The target is a DUF1330 domain-containing protein from Parvibaculaceae.

Target sequence: MTAYVVWEATIPDMGKMQAYAEKVGATLEAYGGRYLVRLGETDLREGSLGEHTGRVMLEFPDMETARAWYTSDMYQAIVALRADNASGNLYFMQGV

Starting nanobody, numbered sequentially along the chain: EVQLVESGGGLVQAGGSLRLSCVASGINVGISVMAWYRQPPGNERDWVATIIGAYTFYADSVKGRFTVSRDNAKNTLYLQMNSLEPEDTATYYCWDNDNKIWGQGTLVTVSS

The predicted pose of the binder on its target:
């Protein structure tokens, strides 16, 4: 069953995210992940986006693979490049 | 193969405007992290602007004067440069942050 990773993001200075942006793709390829949404337009129709209005969504083959990607040495080696330069919430969701 | 080809550079008087284009092939500019950099004569390459998704970001030195945009149907990135100053003289480069690919550059000379 397909799994998704969602990041609800605030990025004050995109220039500081450049190193992460150029390295994360290889980690996704290694685990079969791909971008579905990469800070595209969000058209709010109901409710509230909350504090963090940017949205990134990744797709993985299953939840086990998404977890393996996130905890991998490969991803953990670069995670600080994102986490130190942005704020937000990151979580995994089981697809259908 | 990924390629980026800039155009639109030239000689312009201070206070003038230019629009630079970067035509991409082998990538989808709509989902890539794309940027403009510039290299003044005898200096390092400096960041100018970034576009990702619906978000744009600018170096302080160009805010309010430069606008980055894209046309996804033409797979083309743009840099609209207004109120140009002699300090804006540089070779301007298109950058694909995901694939780490530079274009060839286009020279902008701003005369006083």
């Amino acid at each position: 069953m397909t799994a998704y990773v969602v990041w609800e993001a605030t990025i004050p200075d995109m220039g500081k995210m450049q190193a992460y942006a150029e390295k994360v793709g290889a980690t996704l390829e290694a685990y079969g992940g791909r971008y579905l949404v990469r800070l595209g337009e969000t058209d709010l129709r109901e409710g509230s986006l909350g504090e963090h209005t940017g949205r990134v969504m990744l797709e993985f083959p299953d939840m086990e693979t998404a977890r393996a990607w996130y905890t991998s040495d490969m991803y953990q080696a670069i995670v600080a490049l994102r986490a130190d330069n942005a704020s937000g919430n990151l979580y995994f969701m089981q697809g259908v | 193969e990924v390629q980026l080809v800039e155009s639109g550079g030239g000689l312009v008087q201070a206070g003038g405007s230019l629009r630079l284009s970067c035509v991409a092939s082998g990538i989808n500019v709509g989902i890539s992290v794309m940027a403009w950099y510039r290299q003044p004569p005898g200096n390092e390459r400096d960041w100018v602007a970034t576009i990702i998704g619906a978000y744009t970001f600018y170096a302080d030195s160009v805010k309010g004067r430069f606008t980055v945009s894209r046309d996804n149907a033409k797979n083309t990135l743009y840099l609209q440069m207004n109120s140009l100053e002699p300090e804006d003289t540089a070779t301007y480069y298109c950058w694909d942050n995901d694939n780490k690919i530079w274009g060839q550059g286009t020279l902008v000379t701003v005369s006083s």

All structures and effects on binding here are a model's predictions, presumably reasonable but not measured.

The first trial, S32D+G53S+Y55R+N97S, scores below the starting design and has no reliable pose. In the original, the binder's Tyr55 rests against the target's Leu39 and Gly54, and its Asn97 hydrogen-bonds to the backbone of target Gln18. Binder Ser32 and Gly53 only graze the region around target Arg38. The loss cannot be assigned to any one change, and the start remains the working design.

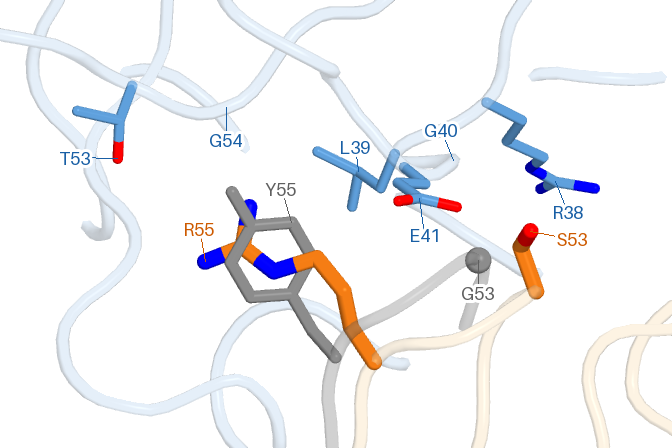
Y55R and G53S near target Arg38 to Glu41, Thr53 and Gly54, with old side chains gray, new ones orange and target residues blue. Only one of the repeated predictions is pictured each time, with dashes for its possible hydrogen bonds; only those that persist from model to model count as bonds in the text.

With I52N, computed binding goes down. Ile52, in the binder's CDR2, lies against the target's Met14, Leu39 and Arg38, while the asparagine variant cannot be placed with confidence. A polar amide is probably a poor match for this largely greasy patch, so isoleucine stays.

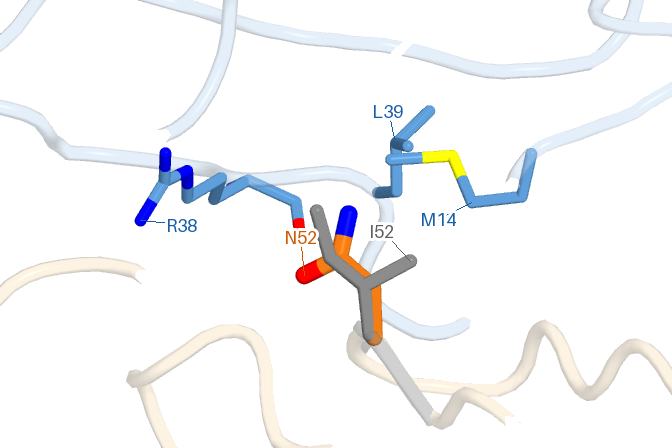
I52N laid onto the earlier pose, with target Met14, Arg38 and Leu39.

I31T is expected to be a stronger binder and becomes the working design. In CDR1, Ile31 only brushes the target's Arg38, whereas Thr31 hydrogen-bonds to it through its own backbone. The binder's Trp47 also gains contact with target Met14, and its Asn97 with target Ala21. The benefit may therefore come from a small shift in seating more than from the threonine hydroxyl.

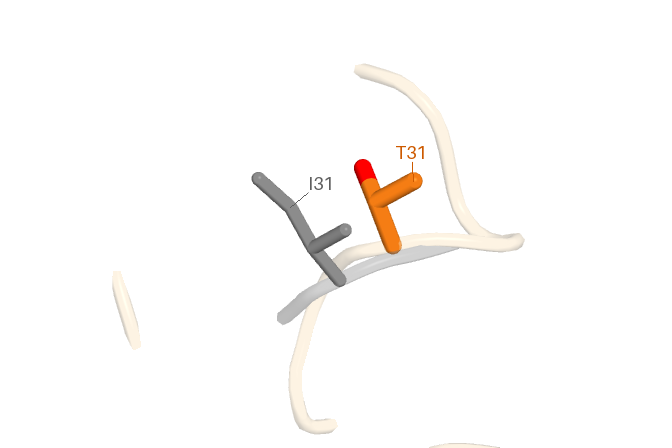
I31T, with no target residue near enough to be drawn.

Y55D sends computed binding sharply down and is dropped. In the working design, this CDR2 tyrosine covers the target's Leu39 and hydrogen-bonds to the backbone of target Thr53. Aspartate leaves the pose uncertain, plausibly because it replaces a broad ring with a short, charged group beside a leucine.

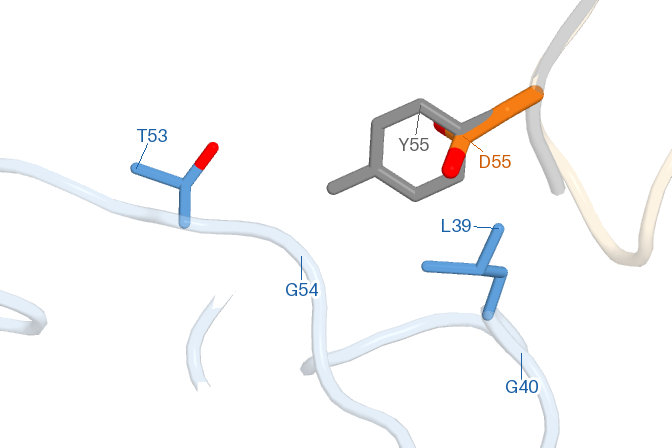
Y55D laid onto the earlier pose, with target Leu39, Gly40, Thr53 and Gly54.

D98N scores far below the working design, which keeps its aspartate. Asp98, in CDR3, forms a salt bridge with the target's Arg38. Asparagine has almost the same shape but no charge, and no dependable pose emerges with it, which suggests that the charge itself matters.

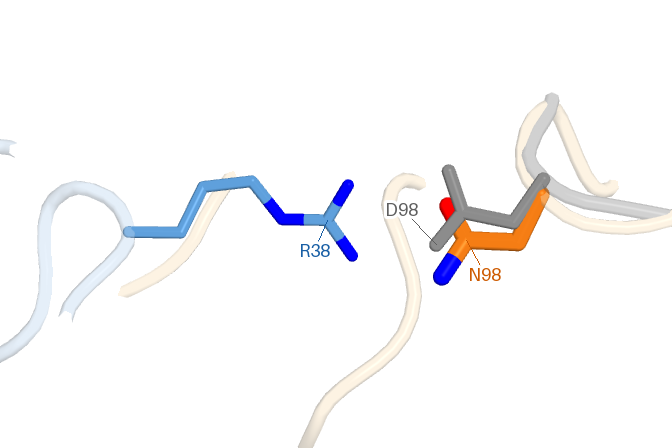
D98N laid onto the earlier pose, with target Arg38.

F57L is expected to be a much weaker binder and is set aside. The ring of Phe57, in CDR2, sits against the target's Ile11 and Met14, but the leucine variant has no clear placement. Since leucine is also hydrophobic, this site seems to need the size or flat face of a ring as well.

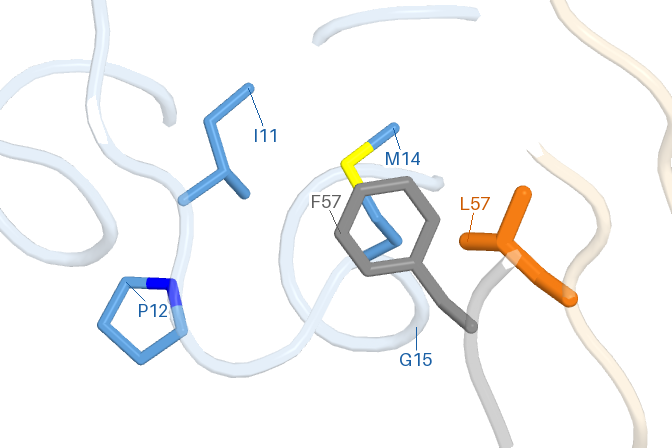
F57L beside target Ile11, Pro12, Met14 and Gly15.

Computed binding goes up with Y55F, which is carried forward. Removing the hydroxyl gives up the hydrogen bond to target Thr53, but the ring keeps its contact with Leu39 and now lies against Gly54. The binder's Phe57 also reaches target Leu39, and its Trp47 meets target Gln18. Nonpolar coverage appears to be worth more here than that hydrogen bond.

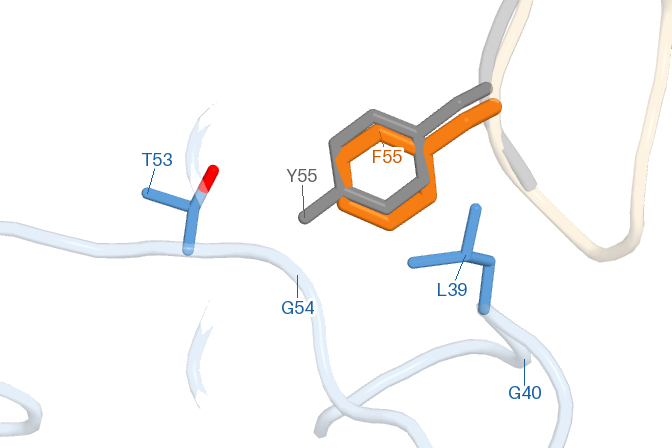
Y55F beside target Leu39, Gly40, Thr53 and Gly54.

F55H scores well below the new working design, so phenylalanine stays. The contacts with target Leu39 and Gly54 give way to an uncertain pose. Histidine is aromatic, but smaller and more polar. Read alongside the aspartate, tyrosine and phenylalanine results, this points to a need for a large, mostly nonpolar ring.

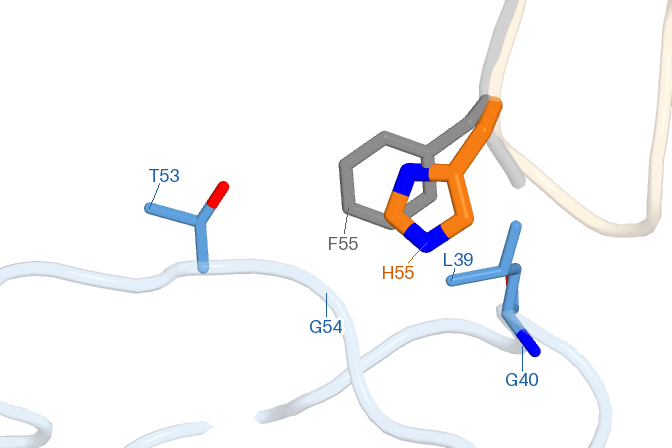
F55H laid onto the earlier pose, with target Leu39, Gly40, Thr53 and Gly54.

V33L raises computed binding and joins the working design. In CDR1, Val33 presses against the target's Arg38, while the longer leucine makes only light contact with Met14, Ala21 and Arg38. It may fill the space between them better, though the contacts do not clearly explain the gain.

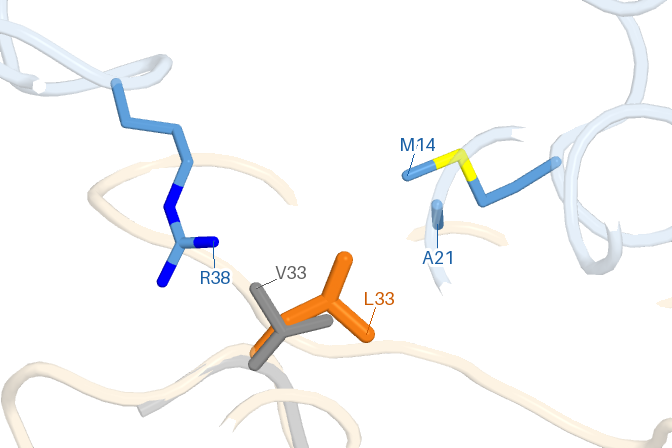
V33L among target Met14, Ala21 and Arg38.

F57H is expected to bind much more weakly and is not kept. Histidine touches the target's Gly15 in place of Ile11 and Met14. The binder's Ile52 picks up Met14, but its Trp47 loses that residue, and its Ala54 stops nestling against target Gly40 and Glu41. The smaller, more polar ring apparently lets the whole binder shift.

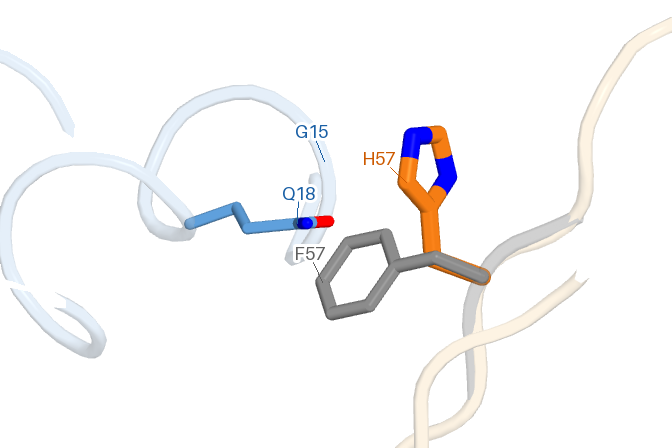
F57H with the old binder laid onto the new pose, beside target Gly15 and Gln18.

N28D leaves computed binding about the same, and the working design keeps asparagine. Neither residue makes lasting contact with the target from this CDR1 position, which probably explains why the added charge matters so little.

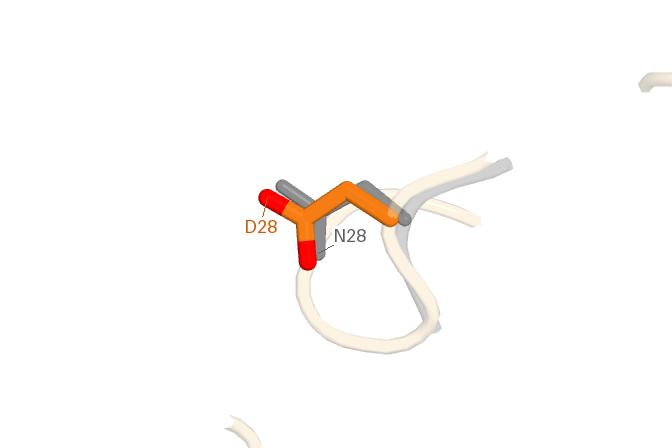
N28D, with no target residue within drawing range.

T31L+S32N+L33D+N97L scores far below the working design, lacks a trustworthy pose and is discarded. Before the changes, binder residues 31 to 33 all touch the target's Arg38, and binder Asn97 hydrogen-bonds to the backbone of target Ala21 and Glu22. Leucine's side chain cannot make such bonds, and Asp33 would put a charge near target Met14 and Ala21. Either could hurt, but the trial does not separate the four changes.

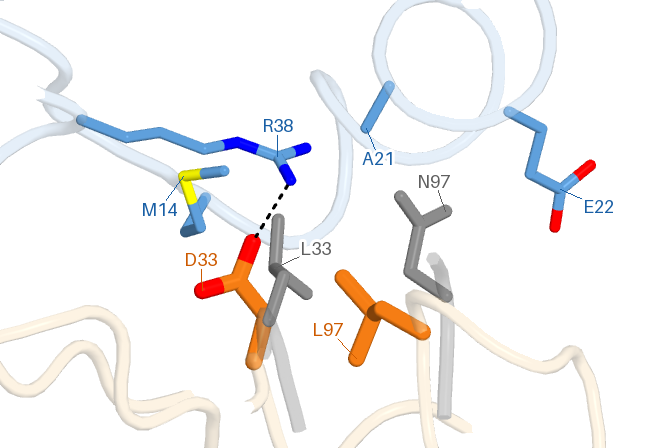
L33D and N97L near target Met14, Ala21, Glu22 and Arg38.

G30R+I52V+T56K+F57W is expected to be a stronger binder, and all four changes enter the working design. Trp57 retains the phenylalanine's contacts with target Ile11 and Met14, extends to Asp13 and adds a hydrogen bond to the Ile11 backbone. Val52 lies against target Arg38 and Leu39 as isoleucine did, and binder positions 30 and 56 have no steady contact before or after. The binder's Leu33 settles against Arg38, while its Thr31 loses the hydrogen bond to that residue. Tryptophan offers the most visible explanation, but the gain belongs to the set.

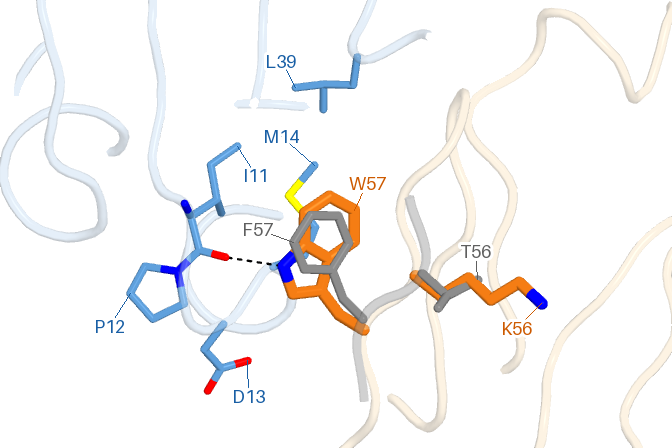
F57W and T56K near target Ile11, Pro12, Asp13, Met14 and Leu39.

Computed binding goes down steeply with T31D+A54G+W57F+D98N, which yields no convincing pose and is dropped. The set removes both the tryptophan's hydrogen bond to target Ile11 and the salt bridge to target Arg38, a residue that binder Thr31 only skims. Binder Ala54 pairs backbone to backbone with target Leu39 and touches Gly40 and Glu41, an arrangement that glycine could loosen. D98N was very costly alone and may be enough to explain the result.

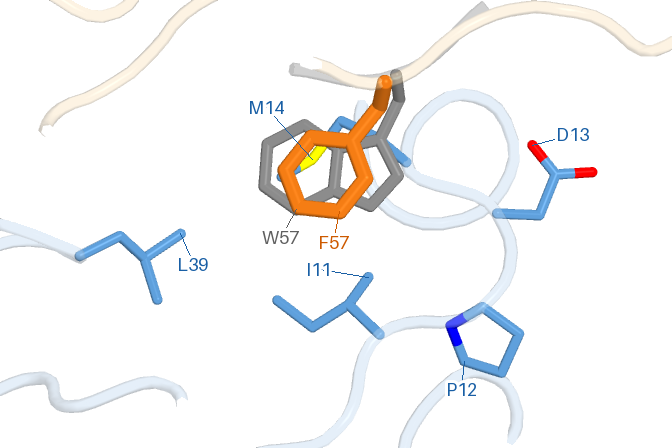
W57F near target Ile11, Pro12, Asp13, Met14 and Leu39.

W57L scores far below the working design, so tryptophan stays. Leucine still touches the target's Met14 but loses Ile11, Asp13 and the hydrogen bond. The binder's Leu33, Val52 and Phe55 also lose contact with target Arg38, Leu39 and Thr53, respectively. As the earlier leucine and histidine variants suggested, a large ring here seems to steady the surrounding interface.

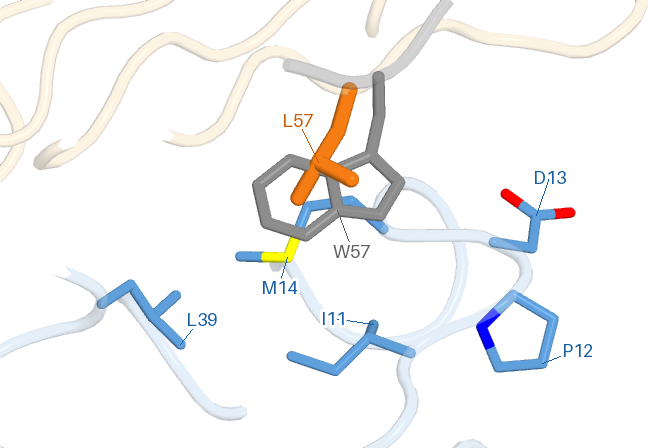
W57L near target Ile11, Pro12, Asp13, Met14 and Leu39.

With N97W, computed binding falls a long way, and the change is not kept. In CDR3, Asn97 touches the target's Ala21 and hydrogen-bonds to the backbone of Ala21 and Glu22. Tryptophan loses those bonds and leans against Gln18 instead. Bulk apparently cannot replace a compact amide that fits against this helix.

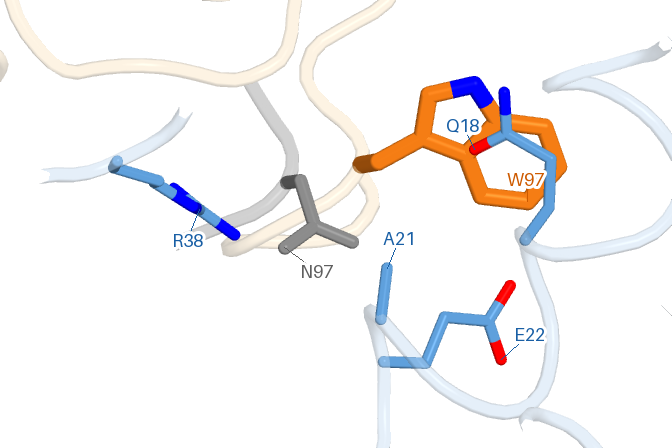
N97W near target Gln18, Ala21, Glu22 and Arg38.

The best design overall carries G30R+I31T+V33L+I52V+Y55F+T56K+F57W. It has a confidently modelled interface and is expected to be a much stronger binder than the start.

Final sequence: EVQLVESGGGLVQAGGSLRLSCVASGINVRTSLMAWYRQPPGNERDWVATIVGAFKWYADSVKGRFTVSRDNAKNTLYLQMNSLEPEDTATYYCWDNDNKIWGQGTLVTVSS

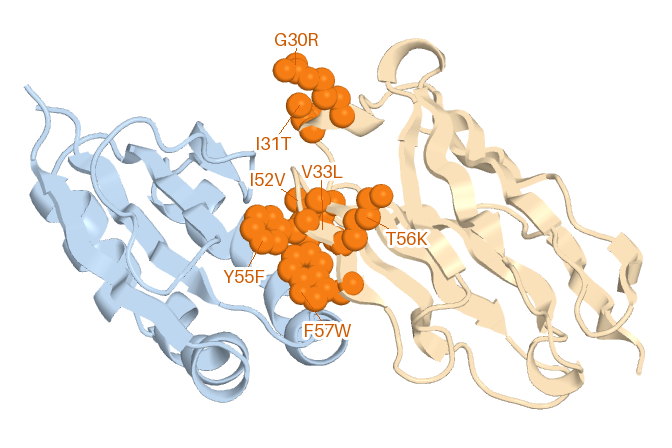
The final complex, with the target pale blue, the binder pale orange and side chains that differ from the start as orange spheres.

Against this target, the predictions favor two large aromatic side chains in the binder's CDR2. Phenylalanine at 55 covers target Leu39, Thr53 and Gly54. At 57, tryptophan covers target Ile11, Asp13 and Met14, with phenylalanine also workable. Nearby, they favor isoleucine or valine at 52, and the best design retains Ala54 with its backbone bond to target Leu39.

In the binder's CDR3, they favor a negative charge at 98 for target Arg38 and asparagine at 97 for the backbone of target Ala21 and Glu22. In CDR1, threonine at 31 and leucine at 33 are preferred, for less certain reasons. The binder's Tyr37, Trp47, Thr50, Trp95 and Lys100 complete the contact with the target helix from Met14 to Glu22, but were never varied.

The changes predicted to be worth avoiding are asparagine at 52, aspartate or histidine at 55, leucine or histidine at 57, tryptophan at 97 and loss of the charge at 98. Binder positions 28, 30 and 56 make no steady contact and look the most open to variation.